An arginine on a loop of the molluscan sulfhydryl light chain stands out in the site examined here, placing a positive charge beside a broad hydrophobic surface. The binder for this target is a 72-residue minibinder with two helices and a loop at either end.

Target sequence: MSQLSEDQLAEVQETFNLFDQRGDGKIAAAQLGDVLRALGQNPTEIEVKKCGYASNPDARISFEVFIPILQTISKNRDHATFDDFVEGLKMFDKDQNGFITSAELRHILTSLGDRLSDEDVDQLFQGMEDSQGNINYEEFIKMVMNG

Starting binder sequence: SIDFEGMTLFEIFEAMVAEGERVLEEYGKNSPEFREVLRQFSAMLFMMMLVVRADRRMRRRKGLPPRPDDPN

Folding the sequences together gives this model.
């Protein structure tokens, strides 16, 4: 899934070009969801329709940046793995020690719209935080995936 | 580079797209710099998906149906 065949890439390019109204190899950021849906995706998990593209309506997305978005969204449909989620939280592990502070993880978990409350996070964190205020994010991911 | 402190996930997503475009223009599509930005971008998208899954888990615990826009 993360690797597109030459035929698949050509079809993606063809569809992308239908939305490239300026002919400059880019689409408007506001069109991102429409292009993904035209390619058979459901981009709900990144909430593109509610994301910051409304705050910058002039933003443009090149084909080269669009492709990794498509590949990641497509992989979600094909069952994102434990390792994929580890890569997500690893960005916040500046010491590369397998831990993230509970404060930082709470910020991440509560910053995606109105989804999780601080009370929800309190429940998620039960038994996860060590004496230093840190959470083993691999263990956290396992817990989230097993529910 | 992007400082994530104090930013919502949506602001981080938008900033990462903008950084990707900047790096593409400055270094080119075959550069190690662009490859690294794309790796970070993919990781951010997976982090957003993890948050959606955690939310789904909490809604199940509460006996609530899935949100209308969530993946199945």
């Amino acid at each position: 899934m993360s690797q597109l065949s030459e035929d698949q890439l050509a079809e993606v390019q063809e569809t992308f070009n239908l939305f490239d109204q300026r002919g400059d190899g880019k689409i408007a950021a506001a069109q991102l969801g429409d292009v993904l849906r035209a390619l058979g995706q459901n981009p709900t998990e990144i909430e593109v329709k509610k994301c910051g593209y409304a705050s910058n309506p002039d933003a443009r997305i090149s084909f080269e940046v669009f492709i990794p978005i498509l590949q990641t969204i497509s992989k979600n449909r094909d069952h994102a793995t434990f390792d994929d989620f580890v890569e997500g939280l690893k960005m916040f592990d500046k010491d590369q020690n397998g831990f993230i502070t509970s404060a930082e993880l709470r910020h991440i978990l509560t910053s995606l719209g109105d989804r999780l409350s601080d009370e929800d996070v309190d429940q998620l964190f039960q038994g996860m935080e060590d004496s230093q205020g840190n959470i083993n994010y691999e263990e956290f991911i396992k817990m989230v995936m097993n529910g | 580079s992007i400082d994530f402190e104090g930013m919502t996930l949506f602001e981080i997503f938008e900033a990462m797209v903008a950084e990707g475009e900047r790096v593409l223009e400055e270094y080119g599509k075959n550069s190690p710099e662009f490859r690294e930005v794309l790796r970070q971008f993919s990781a951010m998208l997976f982090m957003m998906m993890l948050v959606v899954r955690a939310d789904r888990r909490m809604r199940r615990r509460k006996g609530l149906p899935p949100r209308p826009d969530d993946p199945n």

The structures and binding effects below all come from computation, so they are presumably sensible estimates, but none has been measured.

In the starting complex that arginine, target R115, meets binder D55, R67 and D70. The binder's first helix runs past target L32, I61 and S62, while its second extends from target V65 across F85 and M91 to V144. Each variant is built on, and compared with, the incumbent, meaning the best design up to that point.

Changing M to L at position 16, in the first helix, is expected to help. Neither side chain keeps a stable contact with the target. Elsewhere, binder D3 gains a salt bridge to target K94, the backbone of binder G6 hydrogen-bonds to target H107, and binder I12 settles against target F92, while binder M48 leaves target I46. The effect therefore seems indirect, perhaps because the less flexible leucine adjusts how the helix and neighboring loop sit. This variant becomes the incumbent.

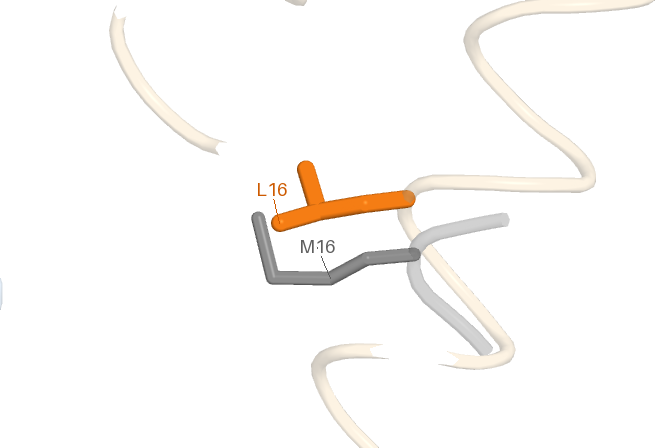
M to L at position 16, with the old side chain gray and the new one orange; target residues, blue in other close-ups, are too distant to appear. Here and below, any dashes link polar atoms that lie close in one sampled model; a bond that most other predictions lack is treated as absent in the text.

With E to L at position 21, also in the first helix, the binder is predicted to bind far more weakly. The glutamate hydrogen-bonds to both the backbone and side chain of target S62 and rests against target V65. Leucine cannot make those bonds and finds no lasting partner, and contacts with target K94 and S111 disappear as well. Binder E21 probably acts as a polar anchor that positions the helix, and it is retained.

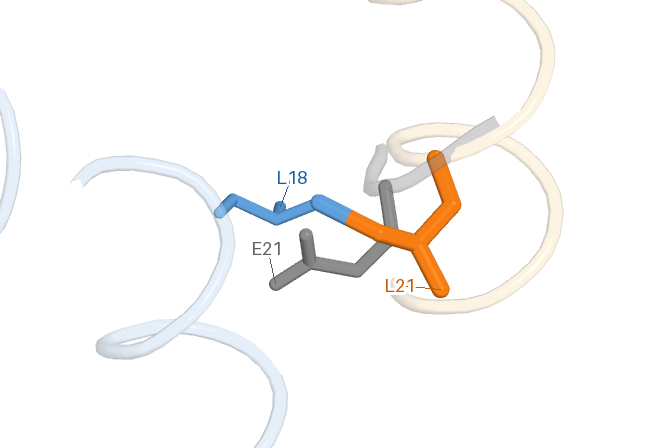
E to L at position 21, with target L18 drawn and the old binder superimposed on the new pose.

Substituting R to D at position 67, in the binder's C-terminal loop, is computed to be unfavorable. The arginine lies against target R115 and hydrogen-bonds to its backbone despite their like charges. Aspartate exchanges these interactions for a salt bridge with the same residue. That looks like a better charge match, so the contacts do not readily explain the result. The incumbent stands.

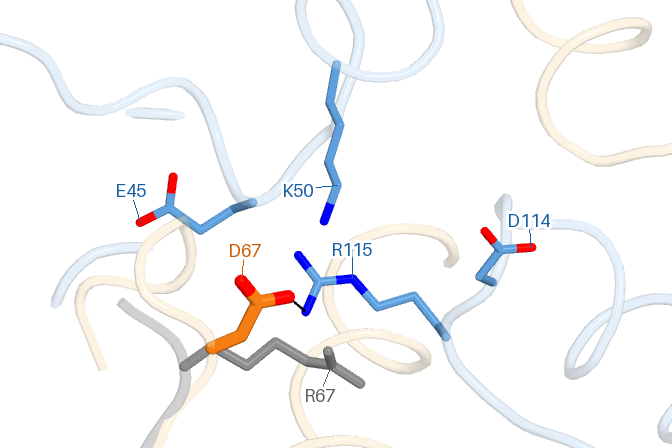
R to D at position 67, with target E45, K50, D114 and R115.

Together, F to N at position 34 in the second helix and D to S at position 70 in the C-terminal loop are expected to hurt severely. In the incumbent, binder F34 rests on target V65, and binder D70 only grazes target N42 and R115. The variant cannot be placed reliably on the target, so its contacts are unknown. Replacing an aromatic ring with a small polar residue poorly suited to helices is a plausible cause, but the two effects cannot be separated. Neither substitution is kept.

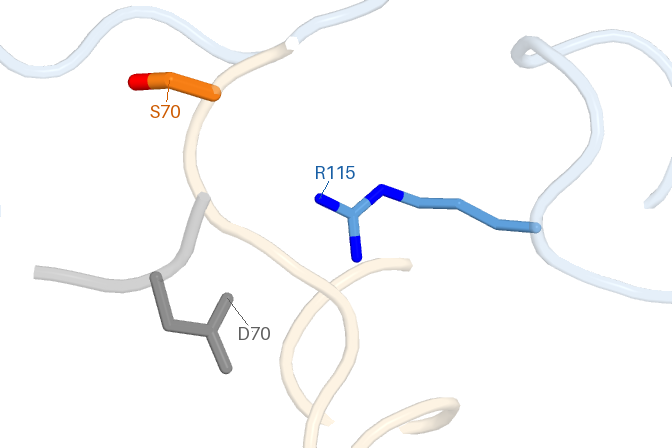
D to S at position 70 beside target R115, with the variant superimposed on the earlier design's pose.

P to D at position 71, near the binder's C terminus, leaves predicted binding about the same. Proline brushes target N42, whereas aspartate brushes target R77. Binder F13 gains contact with target I69 and binder R56 approaches the like-charged target R77, but binder V17 loses target I61. Position 71 seems too loosely engaged to matter much, and the proline stays.

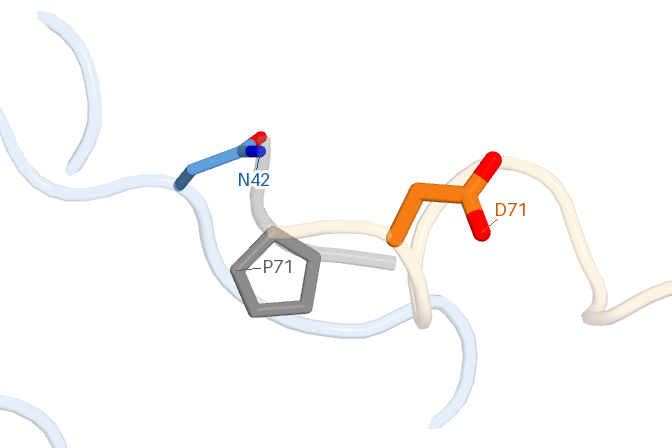
P to D at position 71, shown with target N42.

A variant combining M to V at position 44 and M to A at position 47, both in the second helix, is predicted to bind more tightly. Valine sits against target M91, which the old methionine only skims. Alanine keeps contact with target G88 but gives up target L89, M91 and F92. Meanwhile binder L9 shifts from target L112 to F92, and binder D3 loses its salt bridge to target K94. Smaller side chains may fit more comfortably against this target helix, although neither substitution can be credited alone. Both are carried forward.

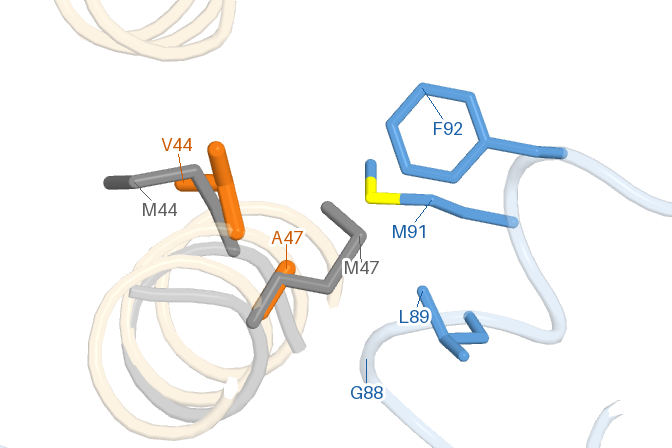
M to V at position 44 and M to A at position 47, with target G88, L89, M91 and F92.

Earlier in the same helix, F to I at position 41 is computed to be favorable. Phenylalanine presses against target V65 and I69, while isoleucine only just reaches them. New contacts appear elsewhere: binder L38 meets target V65, binder V52 meets target R77, and binder R56 forms a salt bridge with target D78. One reading is that a less bulky hydrophobic residue lets the rest of the helix settle onto the target. The incumbent now includes I41.

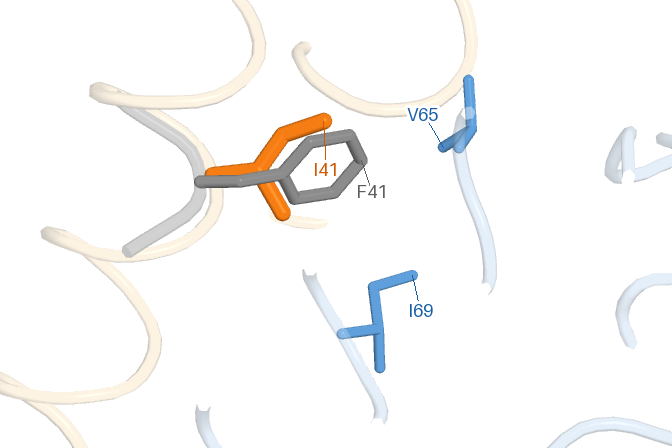
F to I at position 41, shown with target V65 and I69.

M to Q at position 49, in the second helix, is expected to make little difference. Methionine lies among target E45, T72, I73, N76 and R77. Glutamine makes only glancing contact with target E45, N76 and F85, and binder D69 gains a backbone hydrogen bond to target N42. These largely polar surroundings may suit an amide well enough to offset the looser packing. The incumbent keeps M49.

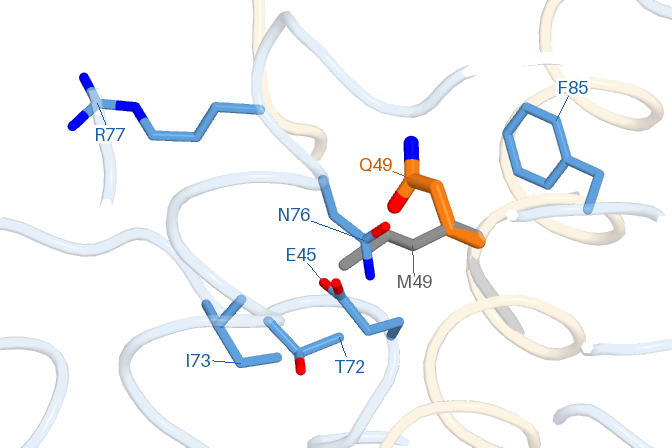
M to Q at position 49, with target E45, T72, I73, N76, R77 and F85.

Pairing T to S at position 8 in the N-terminal loop with Q to L at position 40 in the second helix is computed to be roughly neutral. Threonine rests on target S111, whereas serine only skims target H107 and S111. Leucine engages target M91 more fully than glutamine does. Binder F10 picks up target C51, but binder M49, V52 and R53 lose their contacts with target R77. Gains and losses may cancel, and neither substitution is adopted.

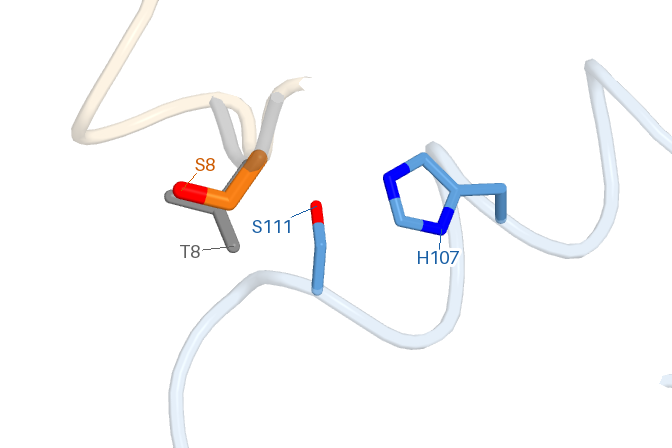
T to S at position 8, beside target H107 and S111.

When P to D at position 71 is applied to the present incumbent, predicted binding hardly moves. Here the proline lies against target T44 and R77, while aspartate has no persistent partner, and binder F10 gains target C51. The proline remains, although its contacts appear to contribute little.

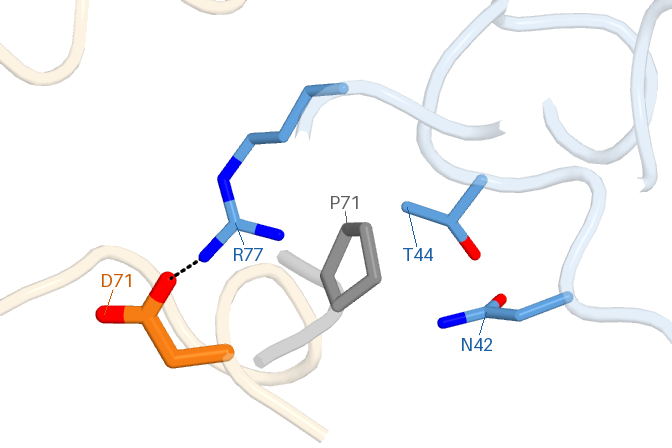
P to D at position 71, with target N42, T44 and R77.

Lengthening a side chain of the second helix, D to E at position 55, is expected neither to help nor to hurt. Both acids form a salt bridge with target R115 and lie against target R115 and L116, so the site apparently has room for the extra methylene. Binder R67 loses its hydrogen bond to the target R115 backbone without evident cost. Binder D55 is retained.

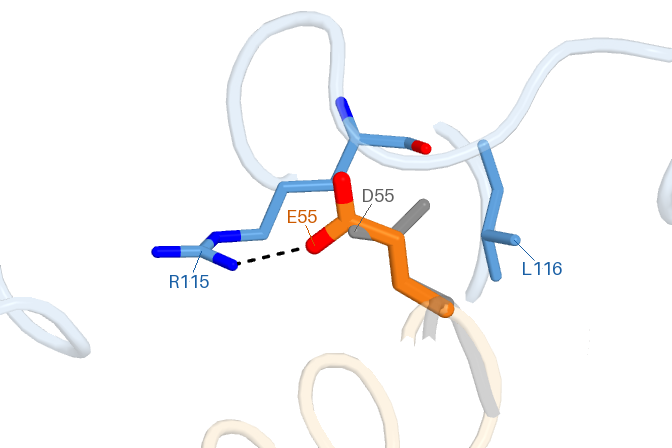
D to E at position 55, shown with target R115 and L116.

The variant carrying F to H at position 34 is predicted to bind about as tightly as the incumbent. Histidine touches target E64 and V65 more lightly than phenylalanine, while binder F10, K29 and S42 gain packing against target C51, E64 and T72, respectively. A polar ring is thus tolerated, which does not establish whether asparagine alone would be. The incumbent is unchanged.

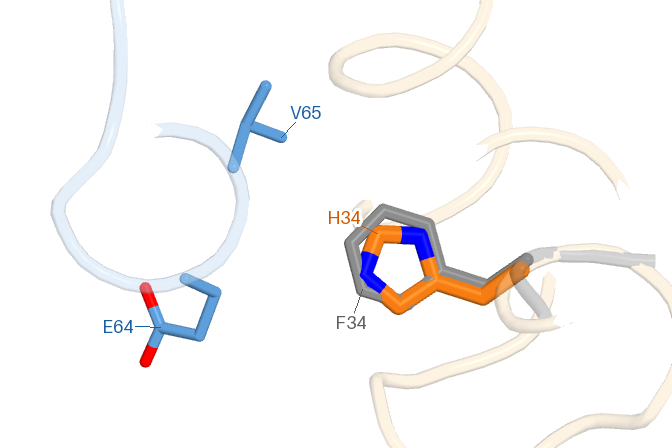
F to H at position 34, next to target E64 and V65.

For D to Q at position 70, the computed effect is negligible. The aspartate's salt bridge with target R115 gives way to contact between glutamine and target E45. Binder F10 gains target C51, and binder L9 loses its backbone hydrogen bond to target S111. This salt bridge seems dispensable, perhaps because binder D55 also pairs with the target arginine. The substitution is not taken up.

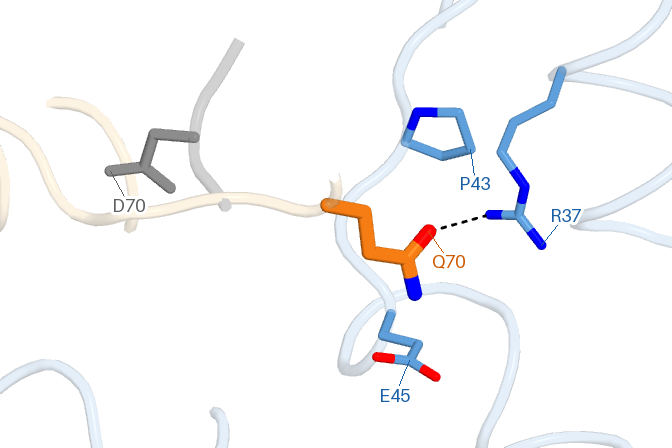
D to Q at position 70, with target R37, P43 and E45 and the old binder overlaid on the new pose.

At the binder's C terminus, N to R at position 72 has no appreciable effect on predicted binding. Either residue only grazes target D78. The added positive charge yields no salt bridge, possibly because the chain end is mobile, and binder N72 stays.

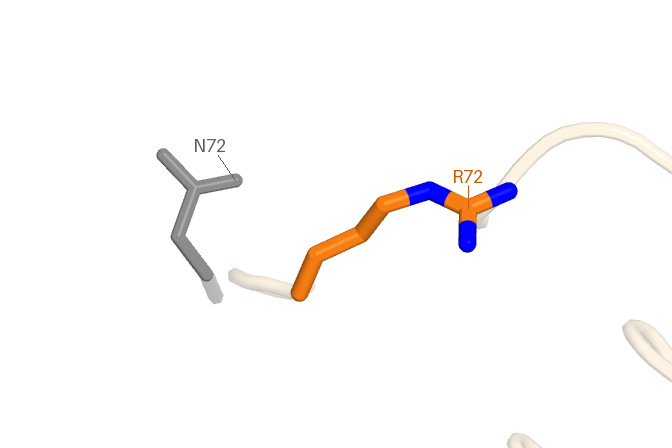
N to R at position 72, with no target residue near enough to be drawn.

R to S at position 67 is computed to be essentially neutral. Serine gives up the hydrogen bond to the target R115 backbone and keeps only a faint contact with that residue. Binder F10 and P71 gain target C51 and N42, respectively, while binder M49 loses target R77. The earlier penalty for aspartate may therefore reflect adding an acid to an already acidic tail more than removing the arginine, although the two variants start from different incumbents. Binder R67 is kept.

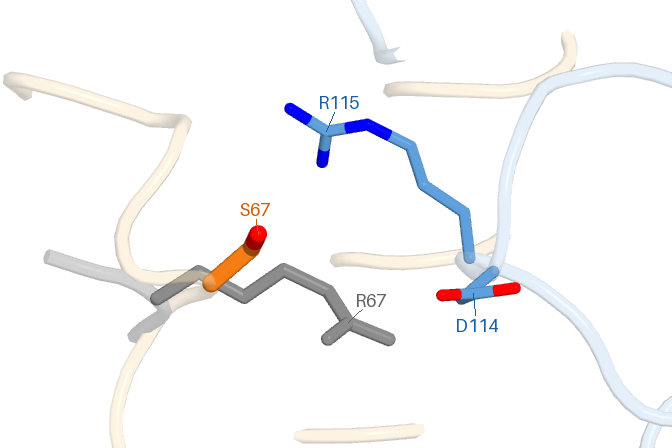
R to S at position 67, shown with target D114 and R115.

With P to N at position 71, binding is expected to stay much as it is. The proline's contacts with target T44 and R77 give way to a slight touch on target N42. As with aspartate, this suggests a permissive position, and the incumbent stands.

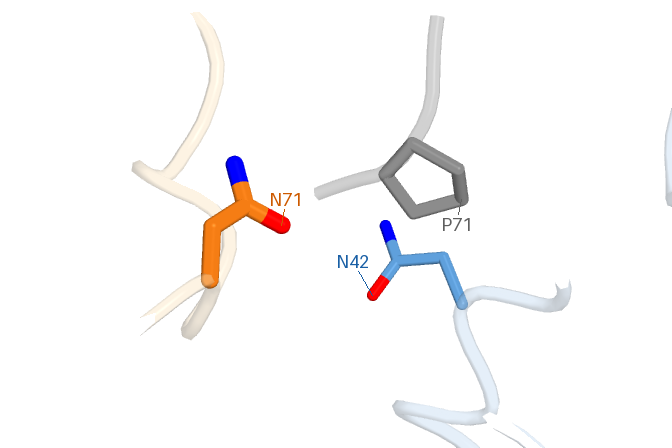
P to N at position 71 near target N42, with the old binder overlaid on the new pose.

Exchanging R to K at position 53, in the second helix, gives a variant predicted to bind about equally well. Both side chains lie against target F85, V144 and M145. Lysine trades the arginine's hydrogen bond to the target R77 backbone for a salt bridge with target D78, while binder R56 loses its own bridge to that residue. Preserved packing and a swap of charge partners plausibly account for the even result. The arginine remains.

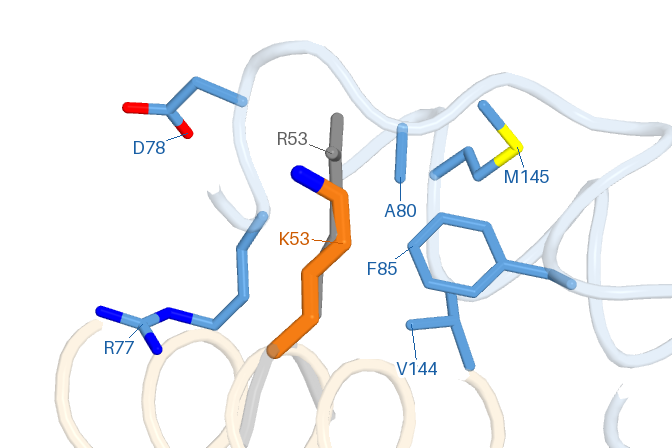
R to K at position 53, with target R77, D78, A80, F85, V144 and M145.

The best design overall carries M to L at position 16, F to I at position 41, M to V at position 44 and M to A at position 47. It is predicted to bind far more tightly than the start, and its interface is modelled with confidence.

Final binder sequence: SIDFEGMTLFEIFEALVAEGERVLEEYGKNSPEFREVLRQISAVLFAMMLVVRADRRMRRRKGLPPRPDDPN

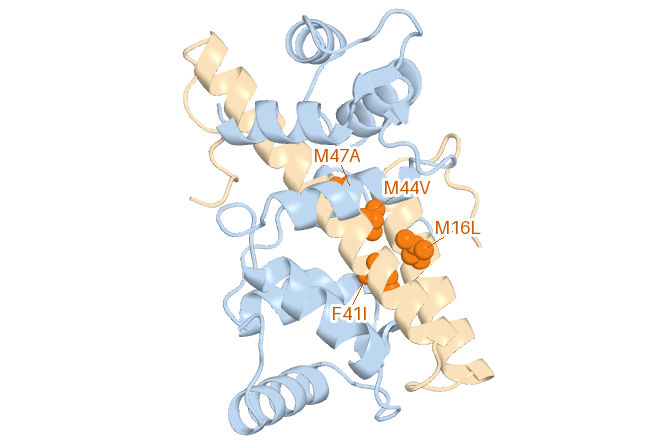
The whole final complex, with the target pale blue, the binder pale orange and the side chains that differ from the start as orange spheres.

Against this target, the predictions favor a long hydrophobic face held in place by polar anchors. On the first helix, binder L9, I12, F13 and V17 cover target F92, I108, L32, I69 and I61. On the second, binder L38, L45, F46, L50, V51 and M58 extend the packing from target V65 and T72 to F85, L112 and L124, although none of these binder residues is varied directly. The best-supported anchor is binder E21, whose carboxylate hydrogen-bonds to target S62. Either acid serves at position 55, opposite target R115, and either long basic residue serves at position 53.

Within that face, the predictions prefer modest bulk: isoleucine at 41, and valine at 44 together with alanine at 47, opposite target M91 and G88. Leucine is favored at 16 even without a steady target contact. Positions 34 and 49 accept histidine and glutamine, respectively, and single substitutions at 70 to 72 have little computed effect. The changes to avoid, by these predictions, are leucine in place of the anchor at 21, aspartate at 67 despite its apparent charge match with target R115, and the combination of asparagine at 34 with serine at 70.